Designing a nanobody against a MurNAc-LAA domain

A polar protein surface is already well served by water, so a binder must repay the cost of drying each charged or hydrogen-bonding group it covers. That is the problem posed by this MurNAc-LAA domain-containing protein from Actinomycetes, whose site mixes carboxylates, histidines and arginines with a few aromatic and aliphatic side chains.

Target sequence: MPMTNSPFTRRRALLAAAAGAGVAVAPWAASPALAATPRVYIDPGHGGTDSGATGNGLQEKTVTLNIALQVRNMLASYPVLVRMSRTTDITRSLTYRSDDANAWGATIFIAIHINAGGGTGFESFRYPGVGATTQRLHSLMHSNVIAGMRTVSAVTDRGQKTADFHVLRETAMPAVLTENLFIDTVSNANLLKNASFLTATARGHTNGILRFLGL

Starting nanobody (VHH): QVQLQESGGGLVQPGGSLRLSCAASGFTFSSYYMSWVRQAPEKGLEWVSTISKRAISTYYKDSVKGRFTVSRDNAKNTLYLQMNSLKPEDAAQYYCARTPDLEGSPHFLPIELRGQGTQVTVSS

A model of the two together, with the target as the first chain:
């Protein structure tokens, strides 16, 4: 039976040639390369005793978990393994998040946050000075999340940036952190209360992950 | 024995300049984000500026952007704040602060430690 569910399985090329005048069958013995099943680590920011940013009746920890759980659920029908730093409202240290992803052998690491400080729109971050693989993950995540959001509402694109954030620095695999609107800006908070917007945001994250993995 | 000691405050006229320093000891200075915060009489603590571990990224409160410059010398374990074009509203006790590892975009105030402060007074 062909291997059809691996995201990194190369298609086998089977060359057949008729035996006869001028046509020869090359013995093509390339074994299919079986890629390891990708391991996607999703890190909903804050949790438990750490509410994260608050504003307009929202707590960041609640919104990040909502988005992250939806991403996990959307990925469940794909040939990937998903692990999360938390699946409930519990406290996780920054060191736990990076160590857990590293010990699990994550293929990629996606942190989900909500911004504060009175701005508007979407931005995302990678660690400074990372290589092309992380830059590709960042570009795909950024473009797909903002595209997802924009299926529901206009959203300002604040750009792809770099920052010295713990989980970006201390993880051993390509890592991206998304800042999904501003909890303390009323227009943004209204979108963060909107279930269709949160689902669209989660779909954007899922699409970025799938695009990076070639699924 | 973690210590932060601010210095360089004083009295200046509006439009004047001051350079604050903060000497750090008892911890690996280069491993931390550092911030300046201030407190005017009868007001709460106000975030002013933050600088990343290797000084690549700096962040400023809007009202000081373009007038204040945060910097650090990791070899000397020292944080600096150059304050130019000072206004009466900048008068405050200024503190340097050690900030824990950033989890996401800074939106001020995760202060692990601060010093005693140094007073900046702006008057004619």
């Amino acid at each position: 039976m062909p291997m059809t569910n691996s995201p990194f399985t190369r298609r086998r090329a089977l060359l057949a040639a008729a035996a006869g005048a001028g046509v020869a069958v090359a013995p093509w013995a390339a074994s299919p390369a079986l890629a390891a099943t990708p391991r996607v680590y999703i890190d909903p920011g804050h949790g438990g005793t750490d509410s994260g940013a608050t504003g307009n009746g929202l707590q960041e920890k609640t919104v990040t978990l909502n988005i992250a759980l939806q991403v996990r659920n959307m990925l469940a029908s794909y040939p990937v393994l998903v692990r999360m730093s938390r699946t409930t409202d519990i406290t996780r240290s920054l060191t736990y998040r990076s160590d857990d992803a590293n010990a699990w052998g994550a293929t990629i690491f996606i942190a989900i946050h909500i911004n504060a400080g009175g701005g508007t729109g979407f931005e995302s971050f990678r660690y400074p000075g990372v290589g092309a693989t992380t830059q590709r993950l960042h570009s795909l995540m950024h473009s797909n999340v903002i595209a997802g959001m924009r299926t529901v509402s206009a959203v300002t694109d604040r750009g792809q940036k770099t920052a010295d954030f713990h989980v970006l620095r201390e993880t051993a695999m390509p890592a991206v952190l998304t800042e999904n609107l501003f909890i303390d800006t009323v227009s943004n908070a209204n979108l963060l209360k909107n279930a269709s917007f949160l689902t669209a945001t989660a779909r954007g994250h899922t699409n970025g992950i799938l695009r990076f993995l070639g699924l | 024995q973690v210590q932060l000691q601010e210095s360089g405050g004083g009295l200046v006229q509006p439009g004047g300049s001051l350079r604050l320093s903060c000497a750090a000891s008892g911890f690996t200075f280069s491993s931390y984000y550092m911030s300046w915060v201030r407190q005017a009489p009868e007001k709460g603590l106000e975030w002013v500026s933050t600088i990343s571990k290797r000084a690549i990224s700096t962040y400023y409160k809007d009202s000081v952007k373009g007038r204040f410059t945060v910097s650090r010398d990791n070899a000397k374990n020292t944080l600096y704040l150059q304050m130019n074009s000072l206004k009466p509203e900048d008068a405050a006790q200024y503190y340097c602060a050690r900030t824990p590892d950033l989890e996401g975009s800074p939106h001020f105030l995760p202060i692990e430690l601060r010093g005693q402060g140094t007073q900046v007074t702006v008057s004619s």

All structures and binding outcomes here are predictions, with no experimental affinity measurements behind them. Residues are numbered sequentially along each chain, not by an antibody scheme. Every replacement is made in the nanobody, on the current lead, meaning the best design so far.

Design 1. G104W puts the largest side chain in place of a CDR3 glycine, whose contacts are unknown because the starting nanobody cannot be placed reliably on the target. The replacement is expected to reduce affinity. The variant's position is also uncertain, so no contact explains the loss.

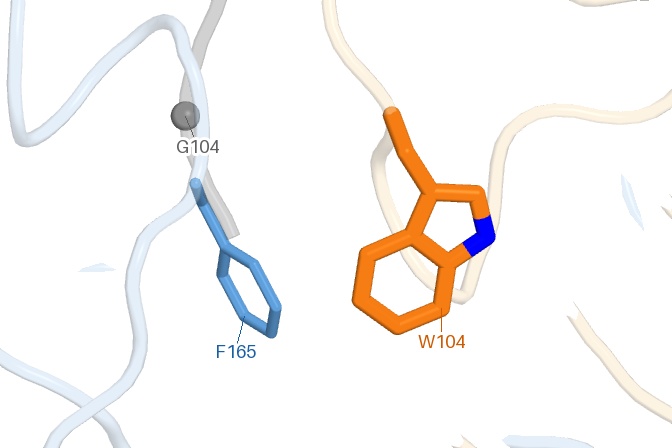
G104W near target F165, with the old binder laid onto the new pose, the old residue in gray, the new in orange and the target in blue. The close-ups each come from a single predicted structure, whose polar contacts are dashed; some don't hold up in repeat predictions, and the text doesn't count them.

Design 2. D101H exchanges a CDR3 aspartate, its partners undefined, for histidine. This design is expected to be a weaker binder. It has no dependable pose, though the lost negative charge may matter.

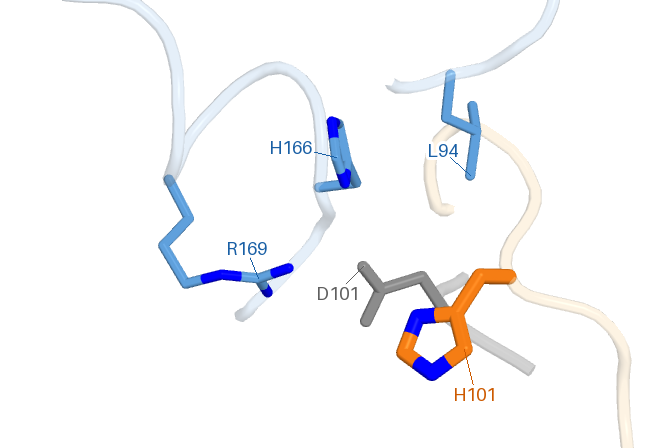
D101H with target L94, H166 and R169.

Design 3. In CDR2, K53Y trades a lysine with no assignable contacts for an aromatic ring. Predicted affinity is about unchanged, and the starting sequence remains the current lead. The binding mode is still unresolved.

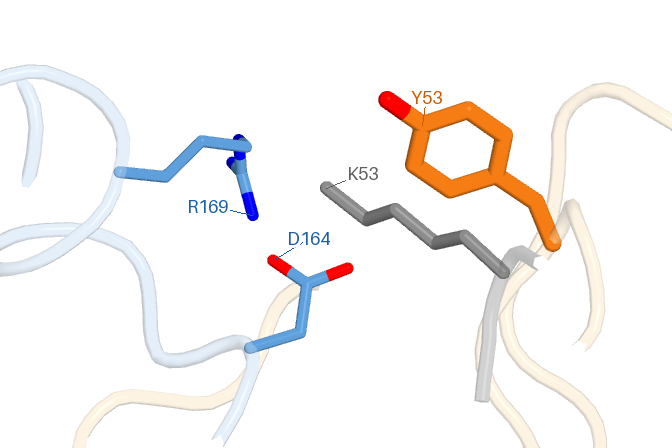
K53Y beside target D164 and R169.

Design 4. D101K reverses the charge of the CDR3 aspartate, whose surroundings remain unknown. It is expected to reduce affinity. No reliable pose emerges, but together with D101H this suggests a preference for an acid here.

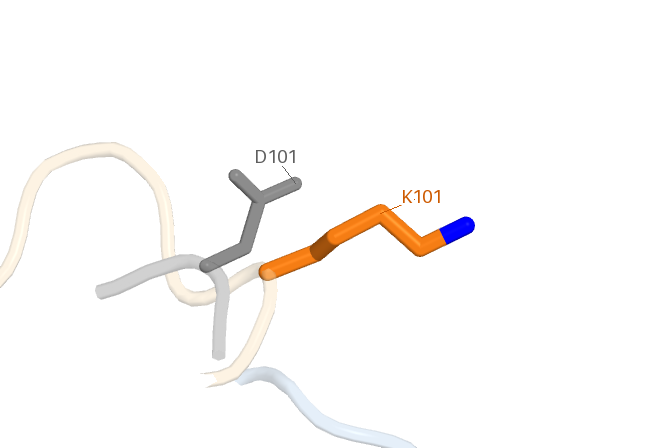
D101K, with the old binder laid onto the new pose and no target residue near enough to draw.

Design 5. E103T replaces a CDR3 glutamate, also without defined contacts, with a short, neutral threonine. A weaker binder is expected. Either reach or charge could be responsible, and the uncertain structure cannot distinguish them.

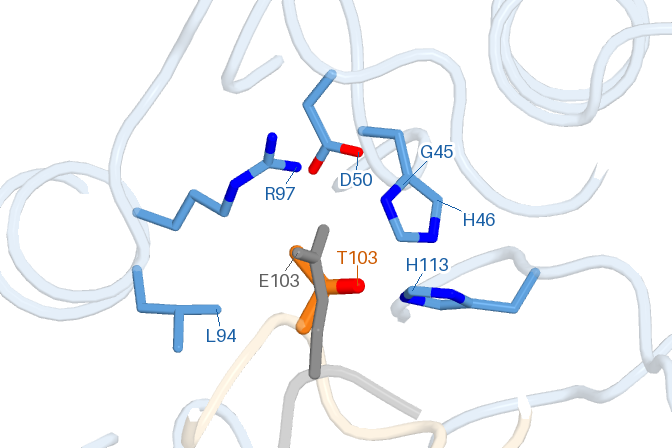
E103T among target H46, D50, L94, R97 and H113.

Design 6. K53E turns the CDR2 lysine, still without known partners, into an acid. The reversal is expected to reduce affinity. With no trustworthy pose, we can only infer that adding negative charge costs more than removing positive charge, since tyrosine is tolerated.

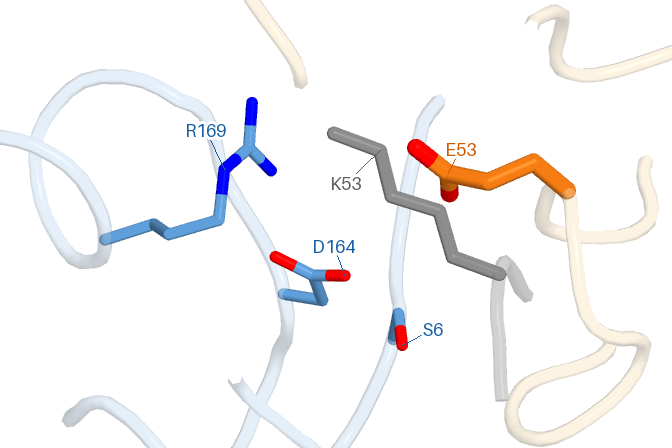
K53E with target S6, D164 and R169.

Design 7. F108H replaces a CDR3 phenylalanine of undetermined contacts with a smaller, more polar ring. It is expected to enhance affinity, and this design becomes the current lead. The nanobody now takes a credible pose, with its H108 grazing target G52 and A53. So light a contact does not explain the gain by itself.

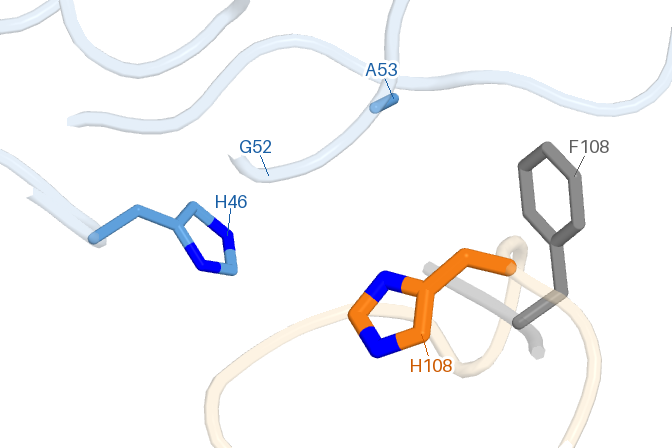
F108H near target H46, G52 and A53, with the old binder laid onto the new pose.

Design 8. Y59M alters a CDR2 tyrosine that rests against target A163 and F165 and hydrogen-bonds to the backbone of target D164. The result is expected to be a stronger binder, so M59 is carried forward with H108. Methionine lies against target F125 and F165, while binder S52 gains contact with target D164 and binder S57 bonds to that residue's backbone. The flexible side chain probably suits the aromatic pair and lets CDR2 settle more closely.

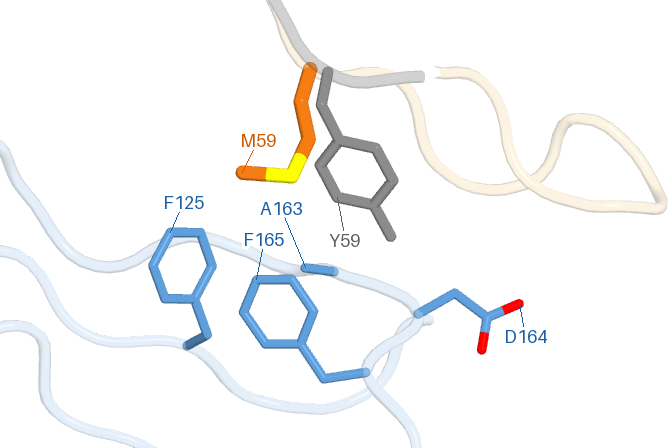
Y59M with target F125, A163, D164 and F165.

Design 9. H107Y changes a CDR3 histidine that hydrogen-bonds to target N115 and the A116 backbone, and touches target A116 and G117. Affinity is expected to stay about level, and the current lead stands. Tyrosine contacts target A53, N115 and A116 and bonds to target E60 and the I114 backbone. One set of interactions seems to substitute for the other.

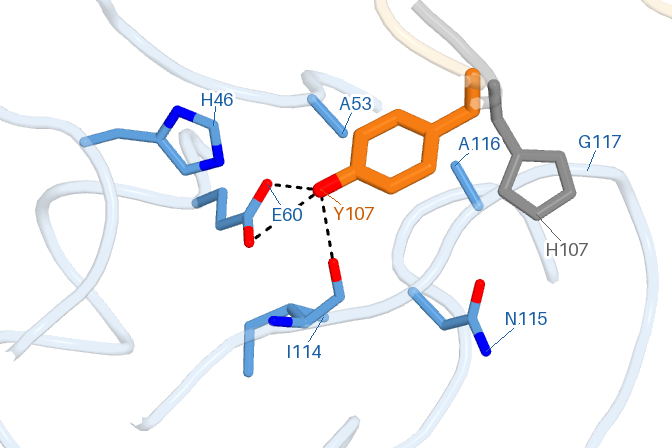
H107Y among target A53, E60, I114, N115, A116 and G117.

Design 10. D101L removes an aspartate that, in the current lead, forms a salt bridge with target R169 and both touches and hydrogen-bonds to target H166. It is expected to reduce affinity greatly. The variant has no reliable pose. Leucine is branched much like aspartate but can make neither polar interaction, which points to the carboxylate as the important feature.

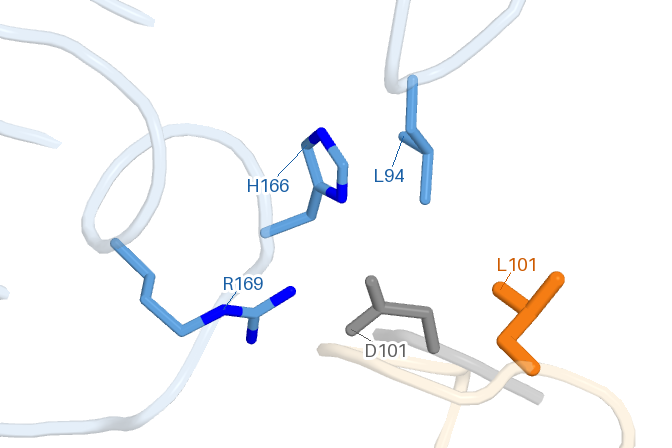
D101L near target L94, H166 and R169, with the variant laid onto the earlier design's pose.

Design 11. E103I replaces a glutamate that pairs with target R97, hydrogen-bonds to the side chain and backbone of target H46, and lies against target H46, L94 and H113. It also sits near the like charge of target D50. This design is expected to be a much weaker binder. Isoleucine keeps the three packing partners but loses the salt bridge and hydrogen bonds, which apparently outweigh any relief from repulsion.

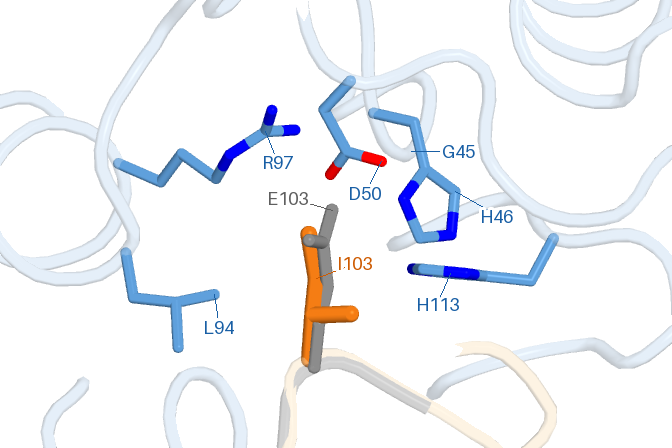
E103I surrounded by target H46, D50, L94, R97 and H113.

Design 12. G104V adds a branched side chain where glycine only brushes target H113, F165, L177 and E179. A large drop in affinity is expected. Valine presses against target H113 and L177, but binder S52 and S57 lose their respective contact and backbone bond with target D164, and binder L102 no longer rests on target F165. The added bulk likely pushes the rest of the interface out of place.

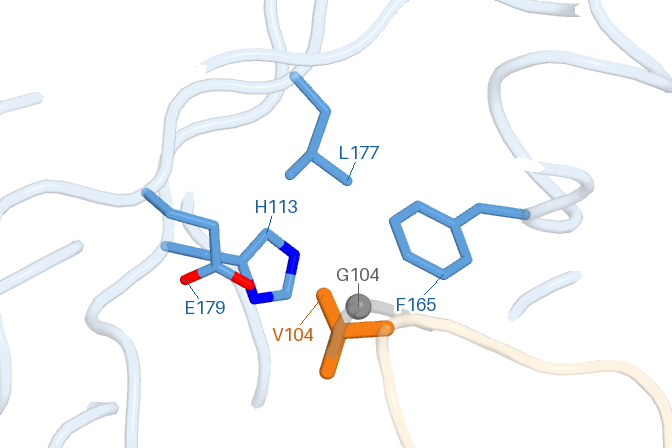
G104V with target H113, F165, L177 and E179.

Design 13. S105G strips the side chain from a CDR3 serine that hydrogen-bonds to target E179 through both its hydroxyl and its backbone. The replacement is expected to reduce affinity. Only the backbone bond survives, so the missing hydroxyl is the likely cause, perhaps along with a looser loop.

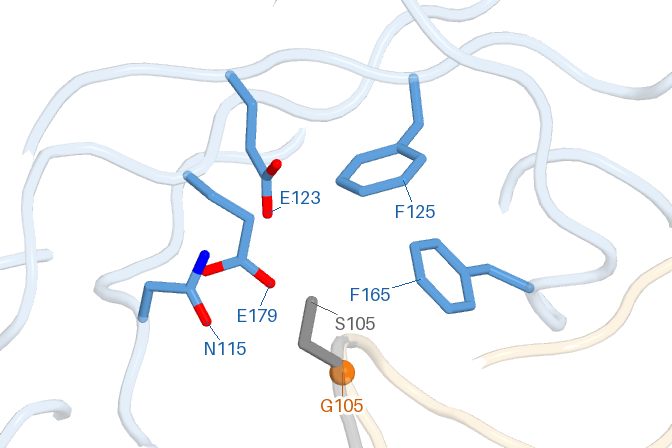
S105G near target N115, E123, F125, F165 and E179.

Design 14. G104Y places an aromatic ring at the glycine that skims target H113, F165, L177 and E179. The variant is expected to be a far weaker binder. It cannot be positioned with confidence, but the tryptophan and valine results likewise suggest too little room, or a backbone shape that needs glycine.

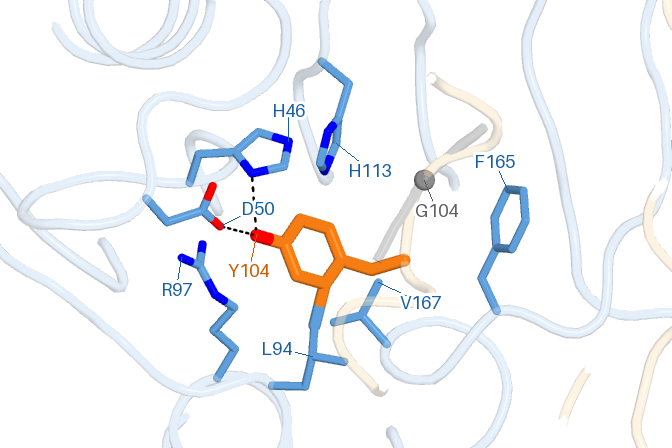
G104Y among target H46, L94, R97, H113 and F165.

Design 15. S52D introduces a negative charge at the CDR2 serine that sits against target D164. This is expected to reduce affinity. The aspartate keeps the contact but brings two carboxylates together, and their repulsion probably accounts for the loss.

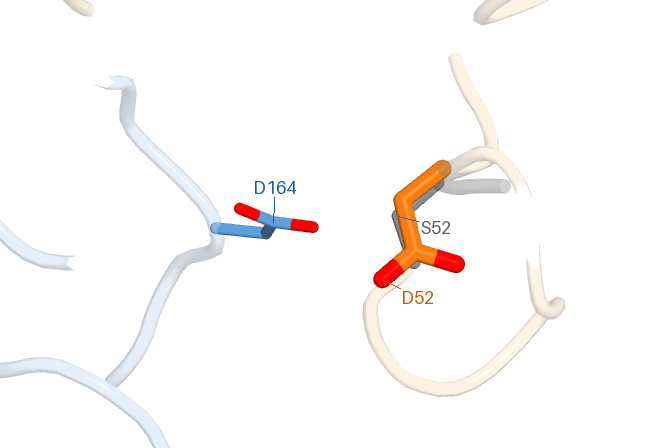
S52D beside target D164.

Design 16. E103V substitutes valine for the glutamate that bonds to target H46 and R97. Affinity is expected to fall sharply. No dependable pose remains. Like threonine and isoleucine, valine lacks the long reach and terminal charge that this position appears to need.

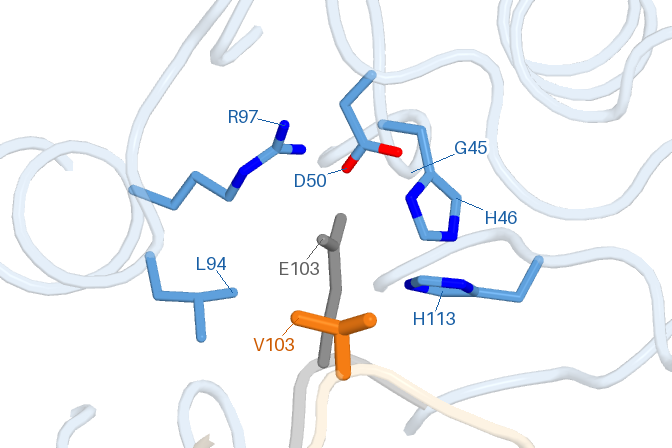
E103V with target H46, D50, L94, R97 and H113.

Design 17. D101W puts an indole in place of the carboxylate that engages target H166 and R169. A much weaker binder is expected, and its placement is unresolved. Histidine, lysine, leucine and tryptophan differ widely, yet all remove the negative charge, making that the simplest shared explanation.

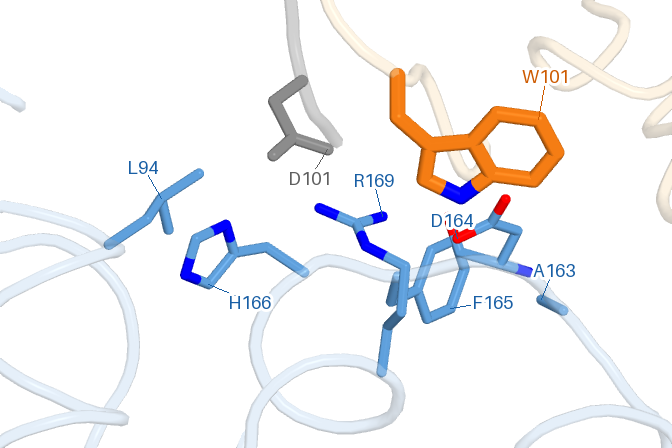
D101W near target D164, F165, H166 and R169, with the variant laid onto the earlier design's pose.

Design 18. Y33F removes the hydroxyl from a CDR1 tyrosine that lies against target D164 and hydrogen-bonds to its side chain, its backbone and target R169. The replacement is expected to enhance affinity greatly, and it is kept. Phenylalanine retains the packing without those bonds, and binder H107 also loses its bond to the backbone of target A116. The contacts do not explain the gain, though the hydroxyl may cost more to bury than its bonds return.

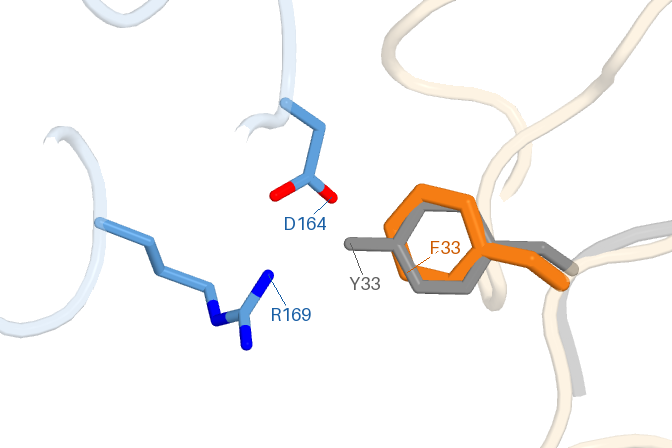
Y33F with target D164 and R169.

The best design overall combines Y33F, Y59M and F108H. It has a confidently modelled interface and is expected to be a far stronger binder than the starting nanobody.

Final sequence: QVQLQESGGGLVQPGGSLRLSCAASGFTFSSYFMSWVRQAPEKGLEWVSTISKRAISTMYKDSVKGRFTVSRDNAKNTLYLQMNSLKPEDAAQYYCARTPDLEGSPHHLPIELRGQGTQVTVSS

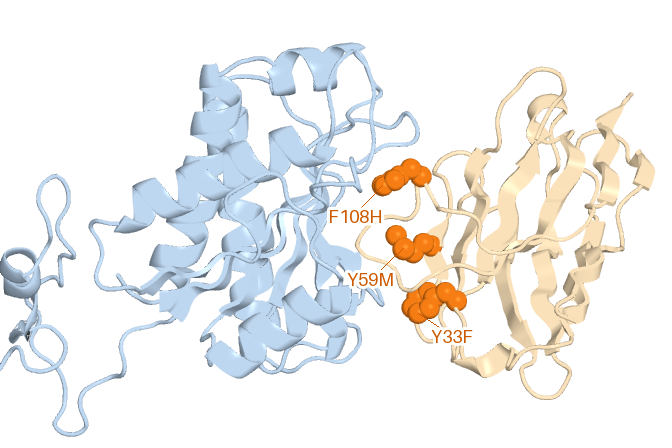
The whole final complex, with the target in pale blue, the binder in pale orange and the side chains changed by Y33F, Y59M and F108H as orange spheres.

What does this target want from a binder? The predictions favor a CDR3 anchored by two acids: D101 facing target H166 and R169, and E103 reaching target H46 and R97. Between them, binder L102 rests on target F165 and makes a backbone-to-backbone bond with target H166. Binder position 104 does best as glycine, and position 105 with a hydroxyl for target E179. Further along the loop, position 107 accepts histidine or tyrosine, while 108, beside target G52 and A53, favors histidine over phenylalanine.

Outside CDR3, the predictions favor neutral binder side chains around target D164: phenylalanine at 33 and serine at 52, with S57 supplying a hydrogen bond to the target backbone. A flexible, nonpolar methionine at 59 suits target F125 and F165. The changes to avoid are removing either CDR3 anchor's charge, adding bulk at 104, dropping the hydroxyl at 105 and placing an acid at 52 or 53.